Designing a minibinder against a SpoU class RNA methylase

The binder covers a surface of helices and loops, part nonpolar and part polar or charged, on a SpoU class tRNA/rRNA methylase from Mycoplasmatota.

Target sequence: MKLYLSGKNSIREAIENKVEIKKIFLINKKDYESIYKDIIVEYTNLQTLNELVKTNHQNIVAELKEFNYFSLENIIKDKADKVLILDHIQDSFNFGSILRSANAFGWNYIIIPSKRSVEINDVALKVSSGGFYNVKIIKIDSLIVAINFLKEHGFWIYGSMLDENSFEIKNAPINFPIGLIIGNEHSGLSKTMINSLDVKVKIMMSGTVQSLNAAVATGILLHDLSKKSR

The starting binder, 89 residues in two helices: NEELRERRRLLRLAKALYEEFIEEGRGFIAQDREYLAEIRARGSDSSDDPEQAEADAELEAYLLEEIAYTEAQVASDKAQLAEVKRLLQ

Co-folded model of the target and the binder:
């Protein structure tokens, strides 16, 4: 599947992080940079760029050599100890922010459902700022299948919710390997996802839990649940 | 006292995350405005190519909408940050 990355800064970061780029589309010769020296550069026009990405491309678009989703088996082969499961995140900015936080805190496997979910696009890649280079994305038809696979391989499944059985985050037992489920921005965790949890956690900031931006709440969870000792 | 100390820790973490997201949003807005200026400056160079002019007009409308959307997100994060800062005092 062809994947396009747009914008000078995103493309420079990709090259510096050794992302394989098939070619770079430029409009203006003044925008050529010496960092492109080993990459095929094609000069084109604005109409062609607008058809490729139809977003903010800053007169430059890179076609990545290959983008491949990973499989559940890769989690086990890589001996990953932290896996993030997104229960129908649909906002590309939230997805990009989550990718960035996941990379920053060592959550290198991210599972998304194939339907009614955000997909990898240029907005999410741009917002993730370098984060997408170190994360491995698994697209799957059924999150329950993914969760059962993880449990069969010794993963403890965590989720954030308020109920009588939820631990405040500081008191939650942290068991590795860990899978963390993040719920939809508006509806939270589905009932099916709630029923799959081994450990429920909550974030208590002021006596009321309301008002956190979903990406901020996720960042707190990823940070605190990644610690093997504290 | 231990409960209060934990809540302040979480508020400080939230503060740092909101500050980071606001700074990133400002950067994206600046990039979009720079690109919009480039398109507007190059509009006269593409005046004899109707397809280019139409593509540029559609892209300008898109960039204006993206800027407005990102500005709204930054404003929301700033309001949340202000509340977090109030709770930390």
């Amino acid at each position: 599947m062809k994947l396009y990355l747009s914008g000078k800064n995103s493309i420079r970061e990709a090259i510096e992080n050794k992302v394989e780029i098939k070619k770079i589309f430029l409009i203006n010769k003044k925008d050529y940079e010496s960092i492109y020296k080993d990459i095929i550069v094609e000069y084109t026009n604005l109409q062609t760029l607008n058809e490729l990405v139809k977003t903010n491309h800053q007169n430059i678009v890179a076609e990545l050599k290959e983008f491949n989703y990973f499989s559940l088996e890769n989690i086990i082969k890589d001996k990953a100890d932290k896996v993030l499961i997104l229960d129908h995140i649909q906002d590309s900015f939230n997805f990009g922010s989550i990718l960035r936080s996941a990379n920053a805190f060592g959550w290198n496997y991210i599972i998304i459902p194939s339907k009614r979910s955000v997909e990898i696009n240029d907005v999410a890649l741009k917002v993730s700022s370098g984060g997408f280079y170190n994360v491995k994305i698994i697209k799957i038809d059924s999150l329950i299948v993914a969760i059962n696979f993880l449990k069969e391989h010794g993963f403890w499944i965590y989720g954030s919710m308020l109920d009588e059985n939820s631990f405040e985050i500081k008191n939650a037992p942290i068991n590795f390997p860990i899978g963390l489920i993040i719920g939809n921005e508006h509806s939270g965790l589905s009932k099916t996802m709630i029923n799959s949890l081994d450990v429920k956690v909550k974030i208590m900031m002021s006596g009321t839990v309301q008002s956190l931006n979903a990406a901020v709440a996720t960042g707190i969870l990823l940070h605190d649940l990644s610690k093997k000792s504290r | 006292n231990e409960e209060l100390r934990e809540r302040r820790r979480l508020l400080r973490l939230a503060k740092a995350l909101y500050e980071e997201f606001i700074e990133e949003g400002r950067g994206f807005i600046a990039q979009d405005r720079e690109y919009l200026a480039e398109i507007r400056a190059r509009g006269s160079d593409s005046s004899d190519d109707p397809e280019q002019a139409e593509a540029d007009a559609e892209l300008e409308a898109y960039l204006l909408e993206e800027i407005a959307y990102t500005e709204a997100q930054v404003a929301s994060d700033k309001a949340q940050l202000a509340e977090v800062k109030r709770l930390l005092q």

All structures and outcomes here are predicted by computation, and none has been checked in the laboratory. Each round edits the best design so far, called the reference. At the start, the binder's first helix makes most of the contacts.

Q: What does L13T do in the first helix?

A: The variant is predicted to bind more weakly and is dropped. Leu13 rests on target Ile220 and His223. No reliable pose emerges with threonine, so its contacts are unknown, but a shorter, more polar side chain probably covers this patch less well.

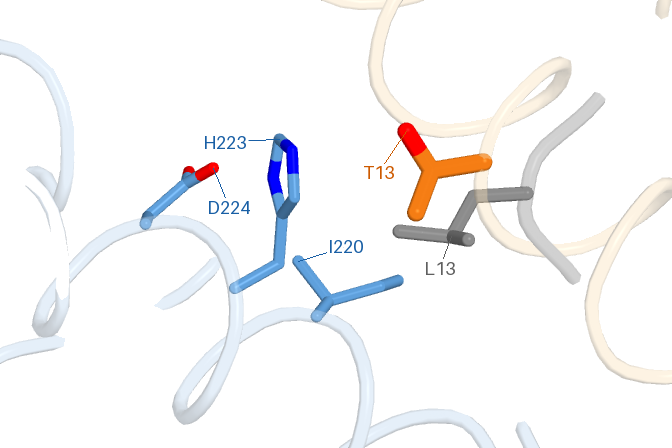
L13T is shown with target Ile220, His223 and Asp224, with the old side chain gray, the new one orange and target residues blue. Throughout, dashed lines are the polar contacts of just the one model drawn; only those that persist from model to model count as bonds in the text.

Q: How do E38H, R42V and E51L fare together?

A: Predicted binding weakens, and the reference stands. Glu38 grazes target Asn59, Arg42 grazes target Asn28 and Asp31, and Glu51 in the second helix has no stable partner. These faint contacts do not explain the loss, and the variant cannot be placed with confidence.

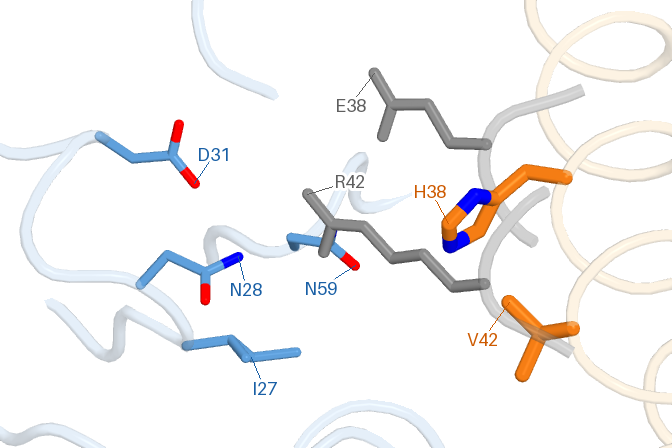
R42V and E38H appear with target Ile27, Asn28, Asp31 and Asn59.

Q: What follows from R9K, Q31R and Y35R in the first helix?

A: This design is predicted to bind far more weakly and is set aside. In the reference, Arg9 forms a salt bridge with target Asp224, Tyr35 lies against target Asn56 and His57, and Gln31 brushes several target residues, including Lys126. Added positive charge near that lysine may be unfavorable, but the new pose is uncertain and no edit is isolated.

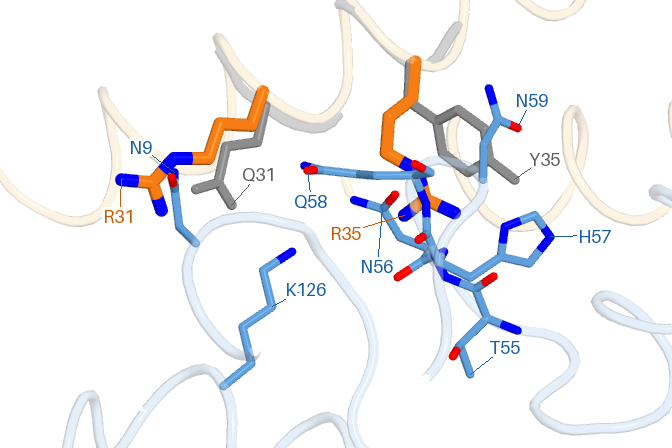
Y35R and Q31R, laid onto the earlier design's pose, are shown near target Asn56, His57, Gln58 and Lys126.

Q: What about Q73R in the second helix?

A: The variant is predicted to bind more tightly and becomes the reference. Gln73 has no lasting contact, whereas arginine forms a salt bridge with target Asp91, lies against target Phe93 and hydrogen-bonds to target Asn94. Its length and charge seem to suit this mixed patch, outweighing the lost packing of binder Arg7 on target Ser206 and binder Glu24 on target Arg100.

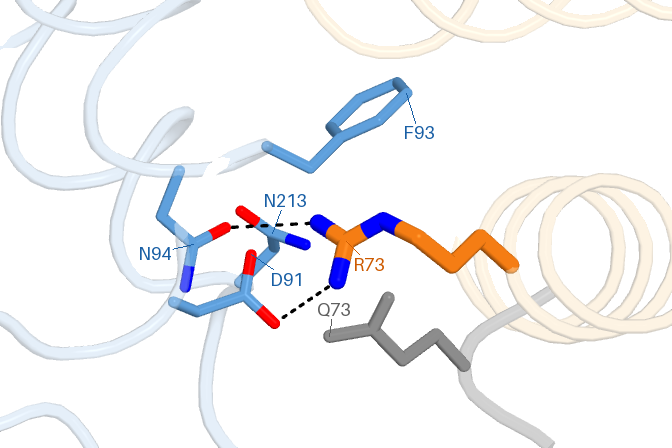
Q73R is shown with target Asp91, Phe93, Asn94 and Asn213.

Q: What happens when E24Q removes a charge from the first helix?

A: Tighter binding is predicted, and the edit joins Q73R in the reference. Glu24's salt bridge with target Arg100 gives way to hydrogen bonds with target Ser129 and the backbone of target Val127, plus packing on that valine. An amide can donate hydrogen bonds, as a carboxylate cannot, which may explain the preference. At target Ser206, binder Arg7 returns and binder Leu87 lets go.

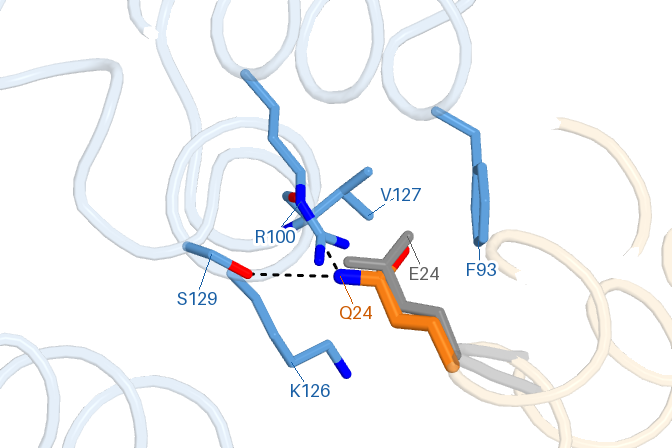
E24Q appears with target Arg100, Lys126, Val127 and Ser129.

Q: How does E66F in the second helix compare?

A: Predicted binding is about the same, so the reference stays. Glu66 pairs with target Lys126, while phenylalanine leans on target Phe93 and Val123. The pose shifts, adding contacts with target Lys54 and Ser206 and losing others with target Lys8 and Asp31. Gains and losses may cancel.

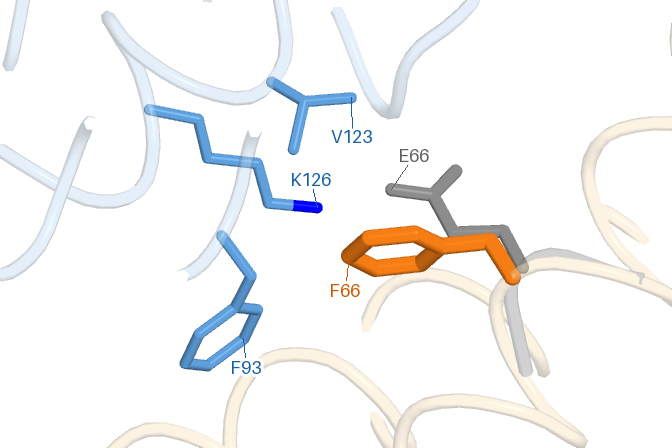
E66F is shown with target Phe93, Val123 and Lys126, with the old binder laid onto the new pose.

Q: What does D48L do in the loop between the helices?

A: It makes little difference to predicted binding and is not kept. Neither side chain holds a contact with the target, consistent with a position outside the interface.

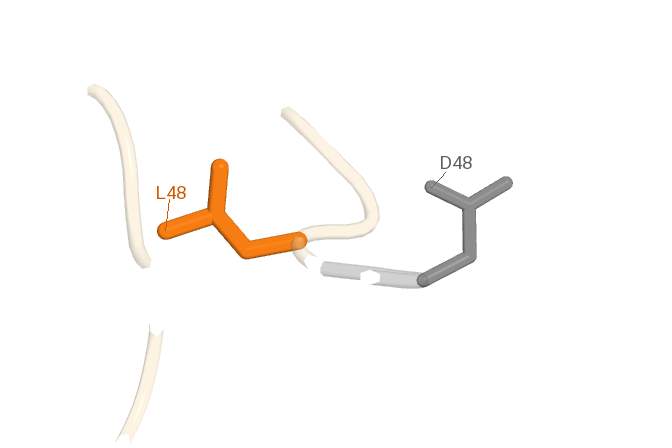
D48L is shown with no target residue near enough to draw.

Q: And Y62M, in the second helix?

A: The variant is predicted to bind about as tightly, and the reference is unchanged. Tyrosine rests on target Asn56 and Gln58, while the flexible methionine meets target Lys54. Binder Leu63 and Tyr35 take up the vacated partners, perhaps compensating, although some other contacts fall away.

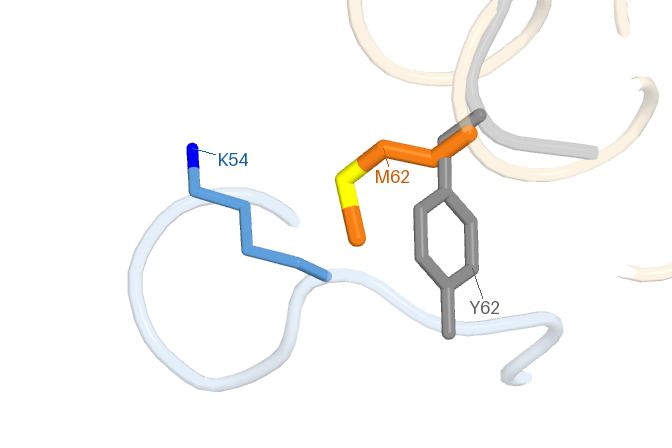
Y62M appears beside target Lys54, with the old binder laid onto the new pose.

Q: What does the same exchange do in the first helix, as Y18M?

A: Predicted binding stays level, and tyrosine is retained. Tyr18 touches target Asn213 and Val216 and hydrogen-bonds to the former's backbone. Methionine keeps only the valine contact, suggesting that nonpolar packing is enough here.

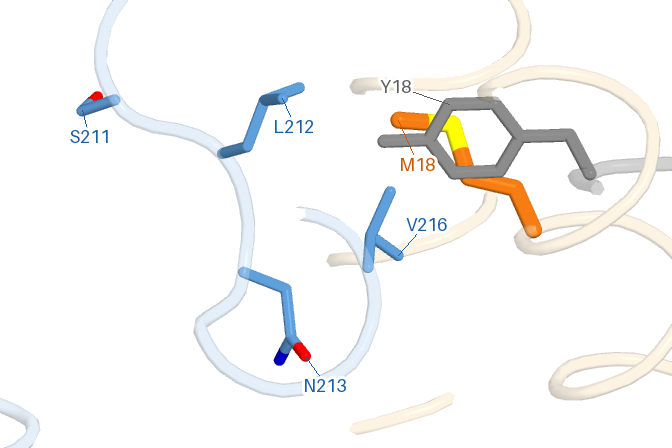
Y18M is shown with target Ser211, Leu212, Asn213 and Val216.

Q: What comes of combining L10Y, F28Y and Q80S?

A: Much weaker binding is predicted, and none is kept. Leu10 touches target Met205; tyrosine also reaches target Ile169, Ile203 and Ile220 and hydrogen-bonds to target Asp224 and the Lys170 backbone. Tyr28 keeps phenylalanine's contacts with target Lys126 and Val127 and bonds to that lysine's backbone, but loses target Phe93. Ser80 gives up a faint touch on target Ser211, and binder Tyr69 loses its hydrogen bond to target Asp91. Burying hydroxyl groups may cost more than the new bonds return, but the cause is not isolated.

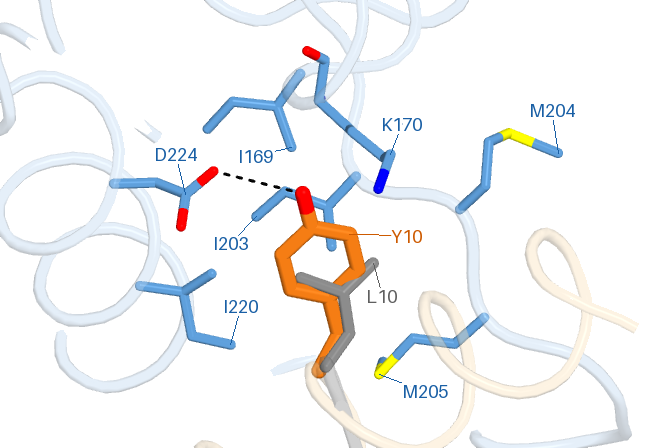
L10Y appears among target Ile169, Lys170, Ile203, Met205, Ile220 and Asp224.

Q: How does Q31T fare?

A: There is no clear change in predicted binding, so glutamine stays. A glancing contact with target Asn9 becomes one with target Gln58, and binder Glu38 loses its salt bridge to target Lys8. Position 31 seems to contribute little in this reference.

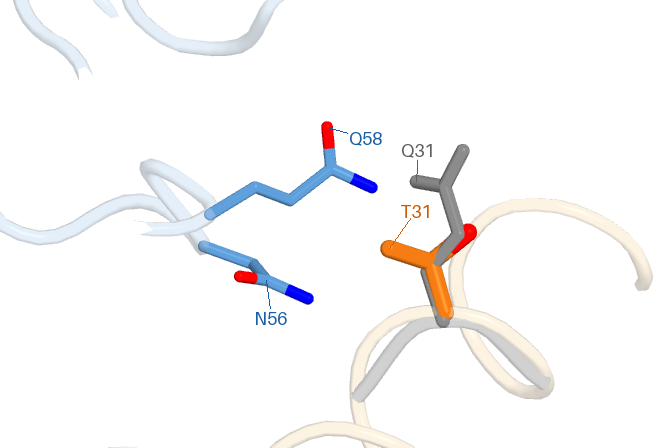
Q31T is shown with target Asn56 and Gln58, with the old binder laid onto the new pose.

Q: What about R7Y, L10Y and L17T along the first helix?

A: The combination is predicted to bind far more weakly and is discarded. Tyr7 keeps arginine's packing on target Met205 and Ser206 and adds hydrogen bonds to the serine. Tyr10 leaves target Met205 for target Ile169, Ile203, Ile220 and Asp224. Thr17 holds target Val216 but loses target Gly219, and binder Leu13 parts from target His223. Thinner nonpolar packing is a plausible cause. L10Y is also suspect, since both designs carrying it fare badly, but it is not tested alone.

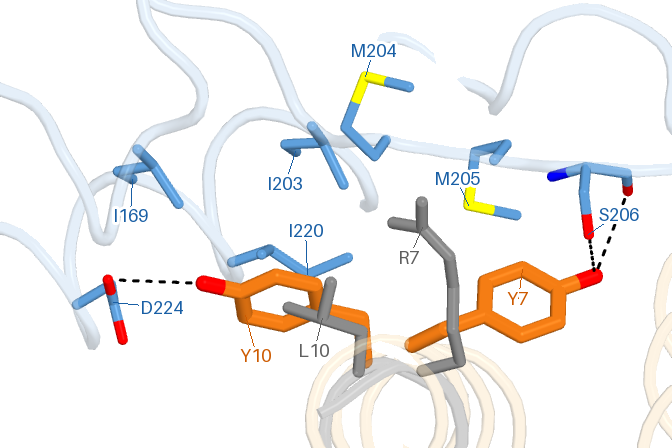
L10Y and R7Y appear with target Ile169, Ile203, Met205, Ser206, Ile220 and Asp224.

Q: What does R7L do by itself?

A: It weakens predicted binding, so arginine remains. Arg7 spans target Met205 and Ser206, while leucine reaches only the methionine. The lost reach may matter, as may the separation of binder Phe28 from target Phe93 farther along the helix.

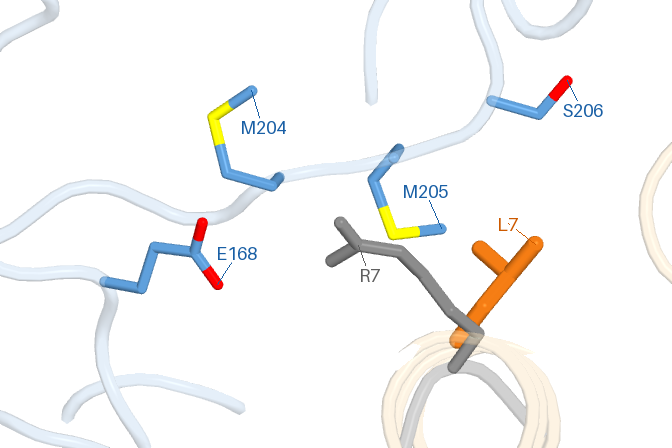
R7L is shown with target Glu168, Met204, Met205 and Ser206.

Q: How does a round with L10W, F28D and R42Q turn out?

A: Far weaker binding is predicted, and the reference holds. The edits replace Leu10 against target Met205, Phe28 against target Phe93, Lys126 and Val127, and Arg42 in a salt bridge with target Asp31. The variant has no trustworthy pose. Tryptophan's bulk, a carboxylate in place of a packed ring and the removed positive charge could each contribute.

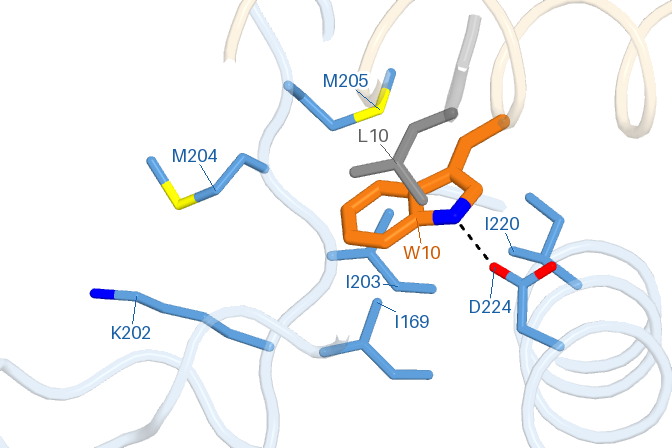
L10W appears among target Ile169, Ile203, Met205, Ile220 and Asp224.

Q: What follows from Q52E, L59Y and Y62M in the second helix?

A: This design is predicted to bind more tightly, and all three edits enter the reference. Where Leu59 rests on target Gln58, tyrosine lies against target Leu46 and His57 and hydrogen-bonds to target Asn56 and the Gln58 backbone. Position 62 moves from target Asn56 and Gln58 to target Lys54, Thr55 and Asn56, while position 52 loses its contact with target Asn28. Binder Gln31, Asp32 and Tyr35 gain contacts on the same target loop, though contacts with target Lys8 and binder Gln24's packing on target Val127 are lost. Since Y62M alone is neutral, Tyr59 is a plausible contributor, but the edits may act together.

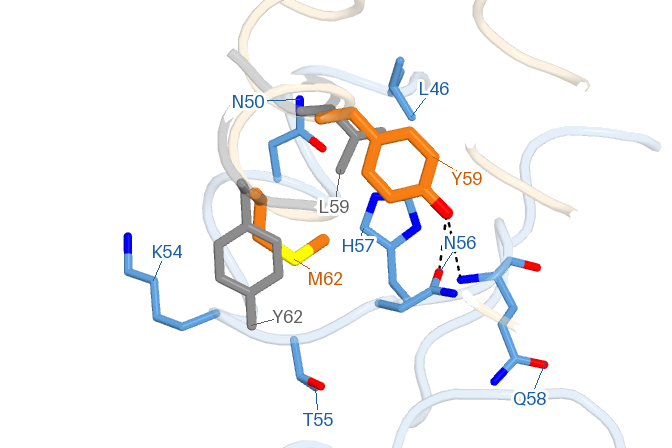
L59Y and Y62M are shown with target Leu46, Asn50 and Lys54 through Gln58, with the old binder laid onto the new pose.

Q: What happens when A55G removes a methyl group from the second helix?

A: Predicted binding is essentially unchanged, and alanine stays. Glycine loses packing on target Leu46 and Gln47 but preserves the backbone hydrogen bond to target Asn50. Binder Met62 now touches that asparagine too, possibly offsetting the loss.

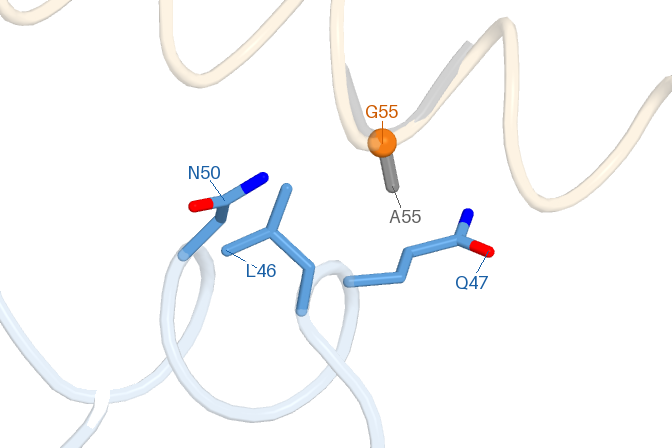
A55G appears with target Leu46, Gln47 and Asn50.

Q: How does E66F behave in this reference?

A: Again the variant is predicted to bind about as tightly, and it is not adopted. Glu66 hydrogen-bonds to and rests on target Thr55 and pairs with target Lys126. Phenylalanine keeps the packing and exchanges the polar bonds for contact with target Phe93, apparently an even trade.

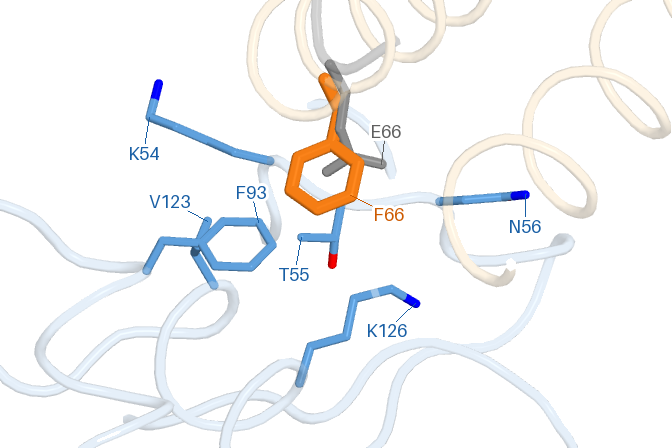
E66F is shown with target Thr55, Phe93, Val123 and Lys126.

Q: What does E58Q do in the same helix?

A: It leaves predicted binding much as it is and is not carried forward. Both side chains only skim target Asn50, so the charge seems unimportant. Binder Tyr59 loses its hydrogen bond to the backbone of target Gln58 without evident cost.

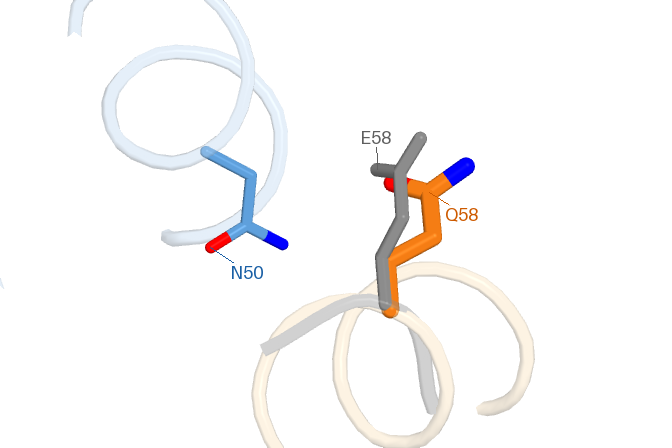
E58Q appears beside target Asn50.

The best design carries E24Q, Q52E, L59Y, Y62M and Q73R. It is predicted to bind far more tightly than the start, with a confidently modelled interface.

Final sequence: NEELRERRRLLRLAKALYEEFIEQGRGFIAQDREYLAEIRARGSDSSDDPEEAEADAEYEAMLLEEIAYTEARVASDKAQLAEVKRLLQ

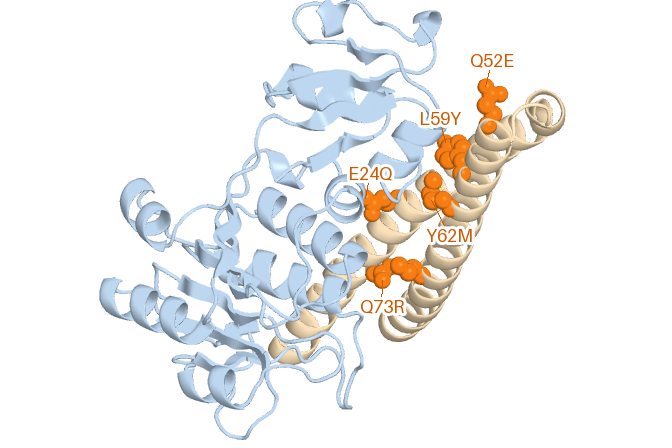
The final complex shows the target in pale blue and the binder in pale orange, with side chains that differ from the start as orange spheres.

The predictions favor a nonpolar face on the binder's first helix: Leu10 and Leu11 at target Met205, Leu13 at target Ile220 and His223, Leu17, Tyr18 and Phe21 around target Val216, and Phe28 against target Phe93, Lys126 and Val127. Alongside it, binder Arg7 reaches target Ser206, and binder Arg9 and Glu20 pair with target Asp224 and Arg100. Single edits support a neutral amide at binder position 24, facing target Val127 and Ser129, and arginine at 73, facing target Asp91, Phe93 and Asn94. Binder Tyr59 and Met62 appear to suit the target loop from Lys54 to Gln58, on the evidence of a combined round.

Binder positions 18, 31, 48, 55, 58 and 66 tolerate the single edits tried. The predictions argue against threonine at binder position 13 and leucine at 7 and, less certainly because those edits come in groups, against large aromatics at 10, threonine at 17, polar groups at 28 and arginines at 31 and 35. They favor preserving the first helix's packing while the second helix reaches neighboring polar sites.